# Designing a minibinder for a collagen-like protein

The target, a collagen-like protein from Streptomycetaceae (possibly a single domain): MAMRGTPARRAAVVGGPLVGVLREVDRRSRSTTRVRGPVAQPVEGREGPPGPQGPPGPPATRTAAAVVETGADGSVRWDFAEAFAAPPVVGALLVTPGGGQLLTATLEEVTAAYAVVRVWRHKGGRSYAADPGQAVHLTATAAS

The starting 68-residue minibinder: SQRAENLKQIAWNQKVLRTLKGPLRDLQANAKKDGGSPLADTKEEIVKTKGNIAATQAEIARLKALVQ

Structure prediction before any mutation:
């Protein structure tokens, strides 16, 4: 049974004292790898017919938008339907209520998965949390 | 899962509750400096803030009952 030991399997590469280090350095491609390998999958069927024309152009910049209302502390949490690869550029615009009330918004936190906006109302030289139910129009644009 | 979402909402509302307590403390300190005659705006804001705290506490209690 040749089978065994000798299919030079790779054990040599994998078992060496540098295995952990090498894997660490090469971790991204996972190599890629690769690996088609067992992946390579001879069982894997043929790819479909020749595909479309040449490669597509660069992907469009992803954007998302929502209208969300403030909660009890004047904040809005907007969970993106799908996380961005990195924290996006977020814009916020307020619908000003009647009566001349001055509102401002600040970005409190932006991550790849969500954004938090805080809305302030200004009255008599002081700032307070906005009332609950203040609509905020939000956009998020992928940074890269 | 609904339980995981409810737990996330509890944590968020607990953060909201903490965010409300500082402003309430500041408003109450301002009212105390005014003695027995705090400004009408300060009284109004104390009432609003206490109401928002109570509503947040009630929502936390509701959510906790759902995850028991």
């Amino acid at each position: 049974m040749a089978m065994r030991g000798t299919p030079a399997r790779r054990a040599a590469v994998v078992g060496g004292p540098l295995v952990g280090v090498l894997r660490e350095v090469d971790r991204r491609s996972r190599s890629t790898t690769r690996v088609r390998g067992p992946v390579a999958q001879p069982v894997e069927g043929r790819e479909g017919p020749p595909g479309p024309q040449g490669p597509p152009g660069p992907p469009a910049t992803r954007t998302a938008a929502a209208v969300v209302e403030t909660g009890a502390d004047g904040s809005v949490r907007w969970d993106f339907a799908e996380a961005f690869a990195a924290p996006p550029v977020v814009g916020a615009l307020l619908v000003t209520p009647g009566g001349g009330q001055l509102l401002t918004a600040t970005l409190e936190e932006v991550t790849a998965a969500y954004a938090v906006v805080r809305v302030w109302r200004h009255k008599g030289g002081r700032s307070y949390a906005a009332d609950p139910g203040q609509a905020v129009h939000l956009t998020a644009t992928a940074a890269s | 899962s609904q339980r995981a979402e409810n737990l996330k909402q509890i944590a968020w509302n607990q953060k909201v509750l903490r965010t409300l307590k500082g402003p309430l403390r500041d408003l109450q300190a301002n009212a105390k400096k005014d003695g027995g005659s705090p400004l009408a705006d300060t009284k109004e804001e104390i009432v609003k803030t206490k109401g928002n705290i109570a509503a947040t506490q009630a929502e936390i209690a509701r959510l906790k009952a759902l995850v028991q």

All structures and effects on binding here are computed predictions, not measurements.

## Trial 1: V16F and K48E

Are V16F and K48E worth making in the binder?

Probably not; binding is predicted to fall. Helix 1 gains an aromatic ring and helix 2 has a charge reversed. Neither design is placed reliably on the target, so contacts cannot explain the loss, and the starting design remains the parent sequence.

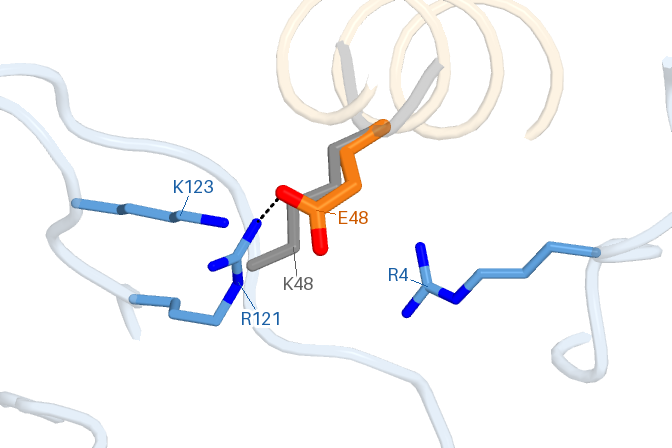
K48E near target Arg4, Arg121 and Lys123, with the old binder overlaid on the new pose; close-ups show old side chains in gray, new ones in orange and target residues in blue. In every panel, a dashed line is a polar contact in that particular model; a bond that most other predictions lack is treated as absent in the text.

## Trial 2: K48A

Does K48A make binding tighter, looser or the same?

Looser, by prediction, so it is dropped. The binder's position is still uncertain, but this lone mutation suggests that the length or positive charge of its Lys48 is useful.

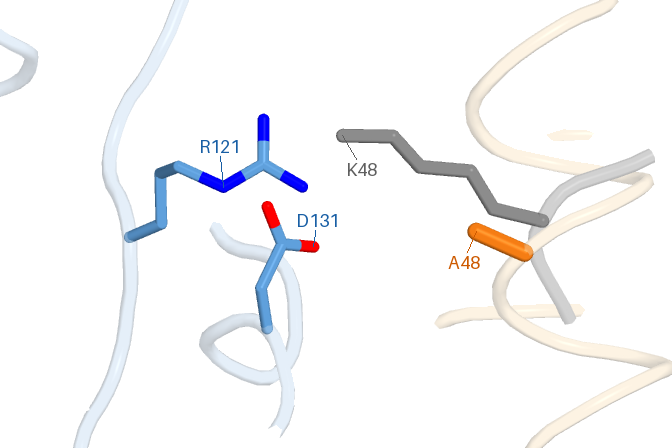
K48A with target Arg121 and Asp131.

## Trial 3: K8R and L20M

Following K8R and L20M, how does the binder compare with the parent sequence?

It is predicted to bind comparably. These helix 1 mutations preserve a positive charge and a hydrophobic side chain, respectively. No dependable binding mode emerges, and neither is kept.

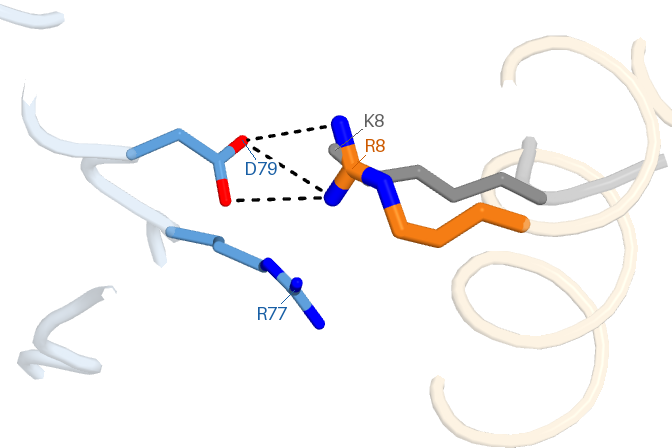
K8R with target Arg77 and Asp79.

## Trial 4: W12S and K15Y

Is it worth introducing W12S and K15Y?

Probably not; weaker binding is expected, and the parent sequence stands. Helix 1 loses a large ring at one position and trades a charge for a ring at another. With the docking unresolved, the cause is unclear.

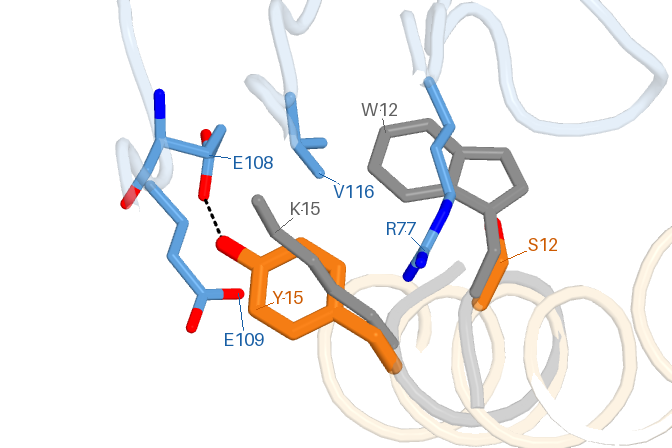
W12S and K15Y with target Arg77, Glu108, Glu109 and Val116, the old binder overlaid on the new pose.

## Trial 5: Q9E and P38K

What is the verdict on Q9E with P38K: tighter, looser or unchanged?

Much tighter, as predicted, and this becomes the parent sequence. The binder now takes a well-defined position. Its Glu9, in helix 1, forms a salt bridge with target Arg77, while its Lys38, in helix 2, rests against target Arg126 despite their matching charges. The new charge pair may anchor the binder, and removing proline may steady helix 2, but their contributions cannot be separated.

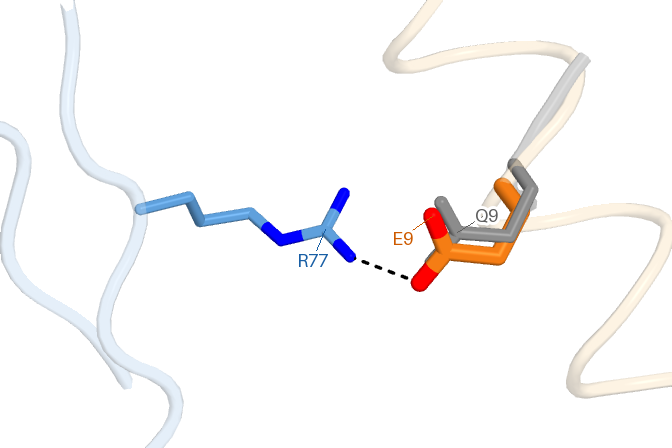
Q9E with target Arg77.

## Trial 6: K38T

How does the binder fare against the parent sequence after K38T?

Predicted binding is comparable, so the binder keeps Lys38. Threonine removes the positive charge beside target Arg126 but only grazes that residue, and the binder repositions. Lysine itself therefore seems unnecessary here, though losing proline may still have mattered.

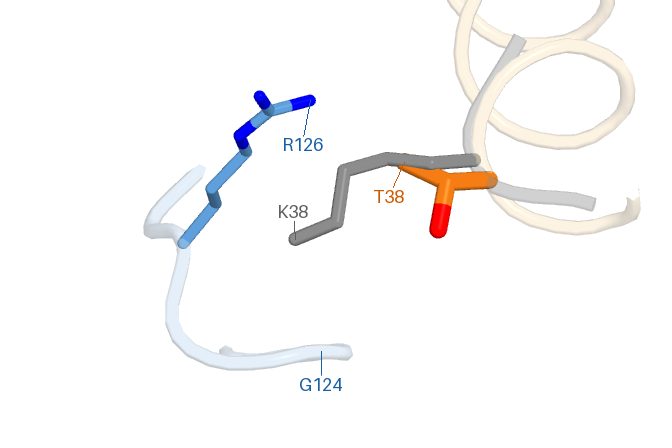
K38T with target Gly124 and Arg126.

## Trial 7: L27K

Would L27K be worthwhile?

Probably not; a large drop in binding is predicted, and leucine stays. The binder's Leu27, in helix 1, lies against target Tyr128, which lysine hardly reaches. The aromatic ring appears to need a hydrophobic partner, a role that a flexible, charged side chain fills poorly.

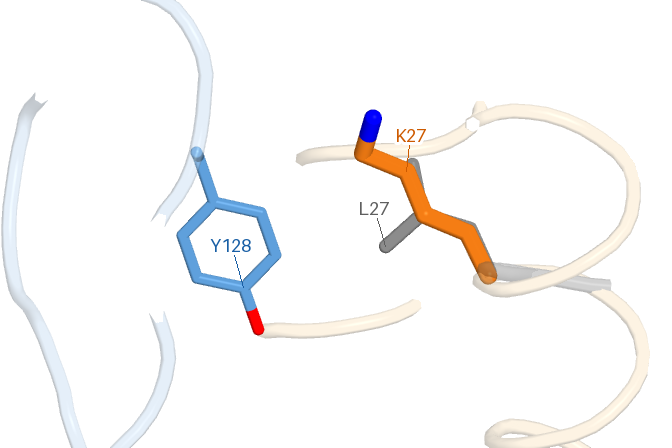
L27K with target Tyr128, the old binder overlaid on the new pose.

## Trial 8: L20I

Is binding tighter, looser or the same with L20I?

Looser, according to the prediction, so it is set aside. Both side chains sit against target Ala72 and Asp73, leaving the loss unexplained by contacts. Isoleucine branches closer to the backbone and may suit helix 1 or this loop surface less well.

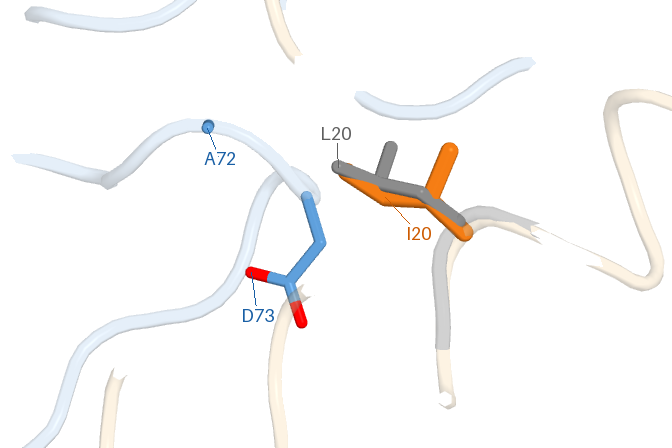
L20I with target Ala72 and Asp73.

## Trial 9: V16A and E44Y

Following V16A and E44Y, how does binding compare with the parent sequence?

It is predicted to be far worse, and both are discarded. Binder Ala16 still meets target Asp73, as valine did, but offers less surface. In helix 2, binder Glu44 brushed target Lys123, whereas tyrosine finds no lasting partner. The binder also moves, and either mutation could be responsible.

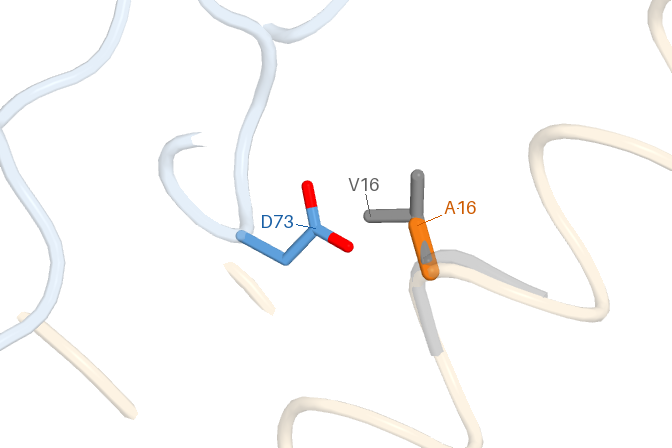
V16A with target Asp73, the old binder overlaid on the new pose.

## Trial 10: N30E and N52E

Are N30E and N52E worth adopting?

Probably not; predicted binding falls sharply, and the binder no longer docks reliably. In the parent sequence, which is retained, binder Asn30 leans on target Arg126, and binder Asn52 nestles against target Ala72 and hydrogen-bonds to its backbone. Glutamate's carboxylate cannot donate a hydrogen bond, which might matter at position 52, but neither mutation is tested alone.

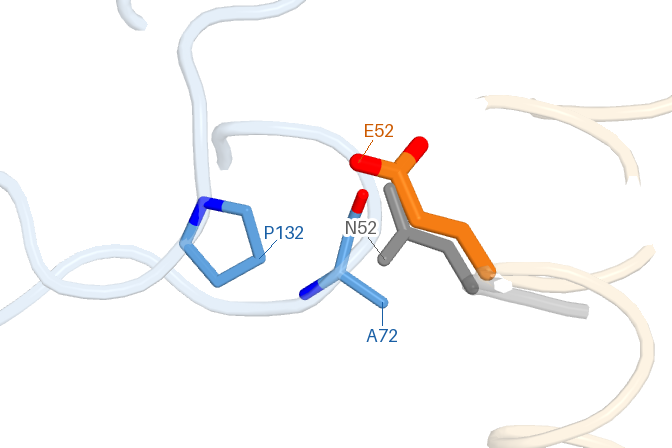
N52E with target Ala72 and Pro132.

## Trial 11: P23M

Does P23M tighten binding, loosen it or leave it alone?

It is predicted to tighten it, giving a new parent sequence. The binder's Pro23, in helix 1, made no consistent contact with the target, whereas methionine reaches target Ala129. The gain may come from that added contact, from relieving the helix of a proline, or both.

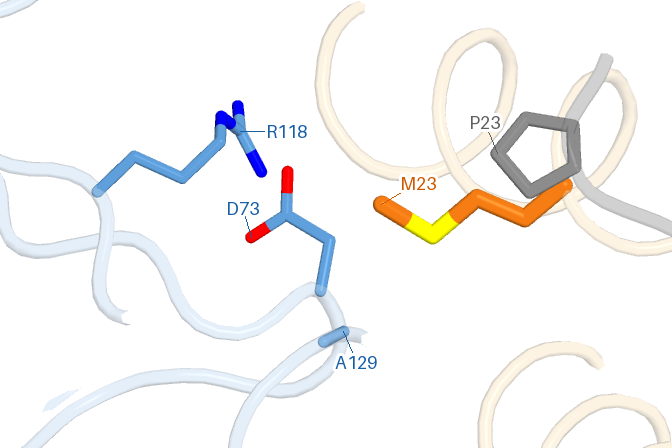
P23M with target Asp73, Arg118 and Ala129, the old binder overlaid on the new pose.

## Trial 12: M23Q and E59L

How does a binder with M23Q and E59L compare with the parent sequence?

It is expected to bind comparably, so neither is adopted. Binder Gln23 exchanges methionine's contact with target Ala129 for a hydrogen bond to the backbone of target Asp73. Binder position 59 stays out of steady contact either way. Position 23 may thus accept polar or nonpolar side chains that reach the target.

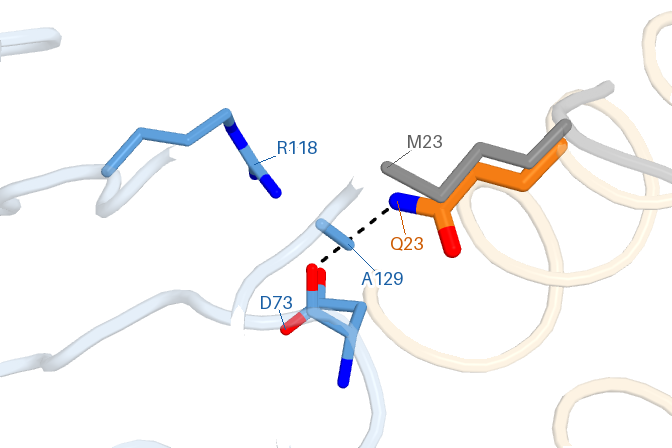
M23Q with target Asp73, Arg118 and Ala129.

## Trial 13: E59H

Is E59H worth making?

Not for binding; no change is expected, and glutamate stays. Neither side chain engages the target consistently from this spot in helix 2. Elsewhere, binder Asp41 comes to lie against target Lys123, without evident benefit.

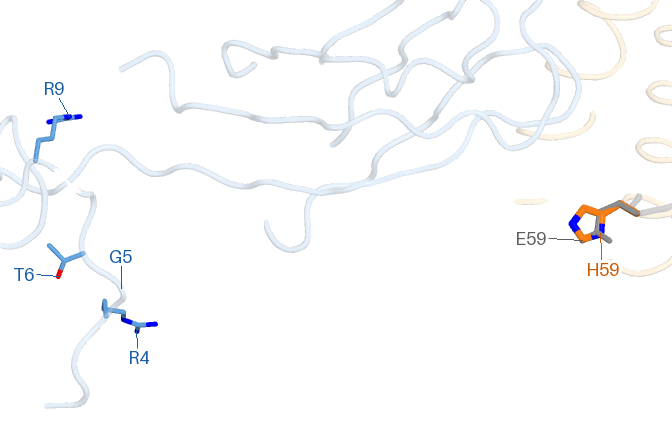
E59H with target Arg4, Gly5, Thr6 and Arg9.

## Trial 14: N13M and N52W

What is the verdict on N13M with N52W: tighter, looser or the same?

Looser, in the prediction, and the pair is dropped. Binder position 13 has no regular target partner before or after. Binder Trp52 covers target Ala72 and Pro132 but gives up asparagine's backbone hydrogen bond. Extra bulk may not repay a lost polar interaction, although N13M could also contribute.

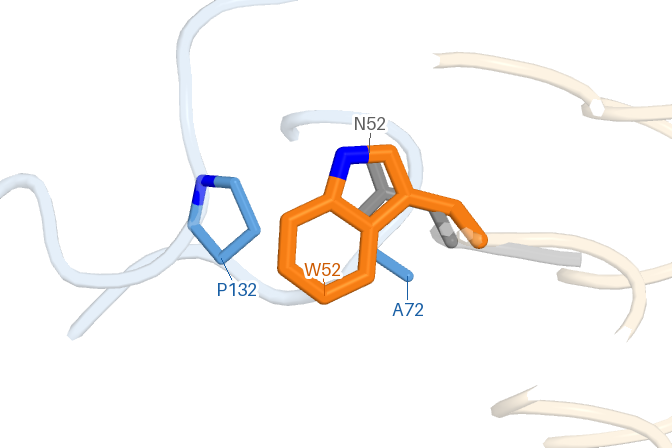
N52W with target Ala72 and Pro132.

## Trial 15: E5P and N52R

After E5P and N52R, how does the binder compare with the parent sequence?

Its predicted binding is similar, so the parent sequence is unchanged. Binder position 5 remains without a stable target contact. Like tryptophan, binder Arg52 touches target Ala72 and Pro132 and loses the hydrogen bond, but it adds a salt bridge to target Asp131. That may compensate, and would fit the poorer showing of the glutamate variant, whose charge matches Asp131.

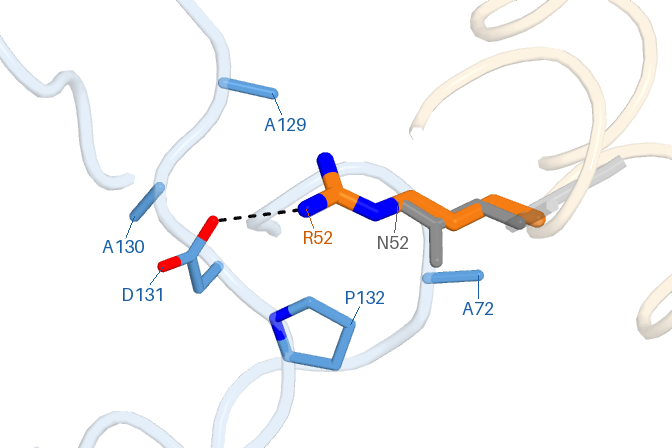
N52R with target Ala72, Ala129, Ala130, Asp131 and Pro132.

## Trial 16: L20F

Would the binder be better off with L20F?

Probably not; much weaker binding is predicted, so leucine is kept. The ring still meets target Ala72 and Asp73, but other contacts rearrange. Binder Lys15 pairs with target Glu109, and binder Met23 meets target Trp120. Meanwhile, binder Lys8 leaves target Arg77 and its salt bridge with target Asp79, and binder Thr19 leaves target Asp73. Together with L20I, this suggests a site sensitive to shape as well as hydrophobicity.

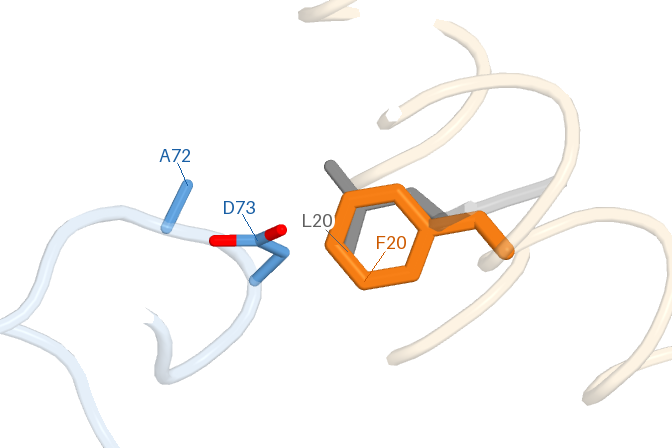
L20F with target Ala72 and Asp73.

## Trial 17: W12D

With W12D, is binding tighter, looser or the same?

Far looser, by prediction, and tryptophan stays. The binder's Trp12 spreads across target Arg77 and Val116, while aspartate forms a salt bridge with Arg77 and loses Val116. A charge pair apparently cannot replace the broad ring on these strands, consistent with the decline when serine was tried alongside K15Y.

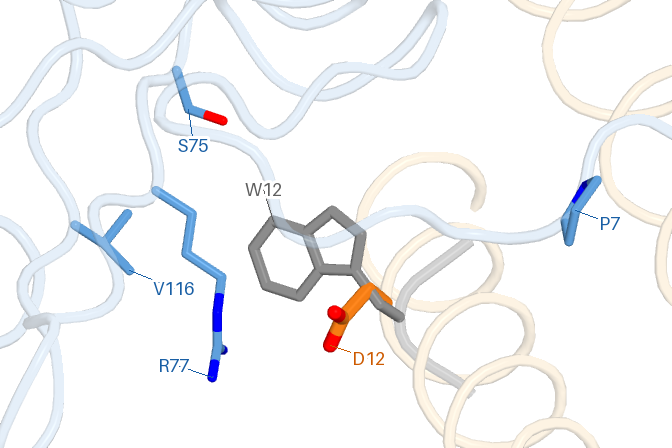
W12D with target Pro7, Ser75, Arg77 and Val116.

## Trial 18: D34N

Following D34N, how does the binder compare with the parent sequence?

It is predicted to bind worse, so aspartate remains. In the loop between the binder's helices, the salt bridge from Asp34 to target Arg126 becomes a hydrogen bond, and binder Lys38 is no longer close to that arginine. Since asparagine is nearly the same size, the negative charge is probably what matters.

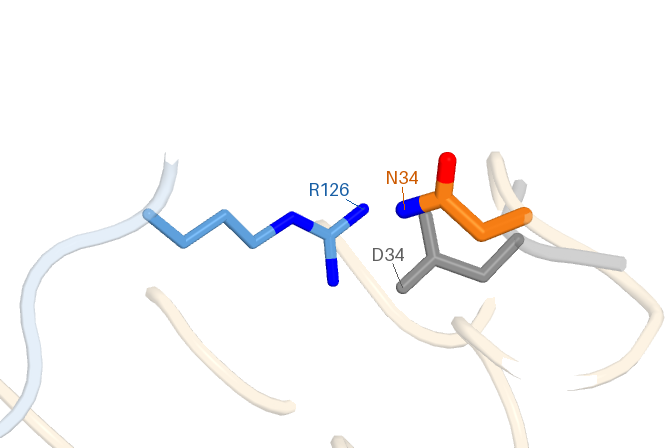
D34N with target Arg126.

## What the target asks of a binder

The best design carries Q9E, P23M and P38K, and is predicted to bind far better than the start, with a confidently modelled interface: SQRAENLKEIAWNQKVLRTLKGMLRDLQANAKKDGGSKLADTKEEIVKTKGNIAATQAEIARLKALVQ

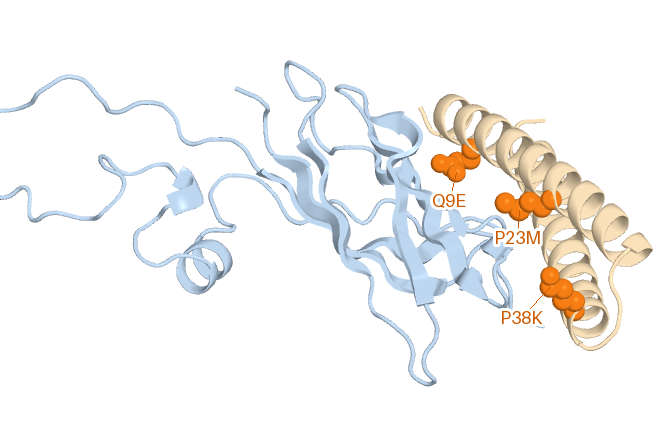
The final complex, with the target in pale blue, the binder in pale orange and side chains that differ from the start as orange spheres.

Along binder helix 1, the predictions favor well-fitted hydrophobic side chains: Trp12 on target Arg77 and Val116, Leu20 on target Ala72 and Asp73, and Leu27 on target Tyr128. Binder Val16 and Thr19 also meet target Asp73. Binder position 23 does better with methionine than proline, and glutamine seems tolerated.

Complementary charges surround this patch. Binder Glu9, Asp34, Asp41 and Glu45 pair with target Arg77, Arg126, Lys123 and Arg121, respectively, though only Asp34 is tested alone. Binder Lys8 and Lys48 pair with target Asp79 and Asp131. Binder Asn30 and Thr42 also engage target Arg126, and binder position 52 appears to need a polar partnership, through asparagine or arginine. Binder positions 38 and 59 show some latitude.

The predictions argue against replacing the binder's Trp12 with aspartate or Leu27 with lysine, reshaping Leu20 to isoleucine or phenylalanine, and stripping the charge from Asp34 or Lys48.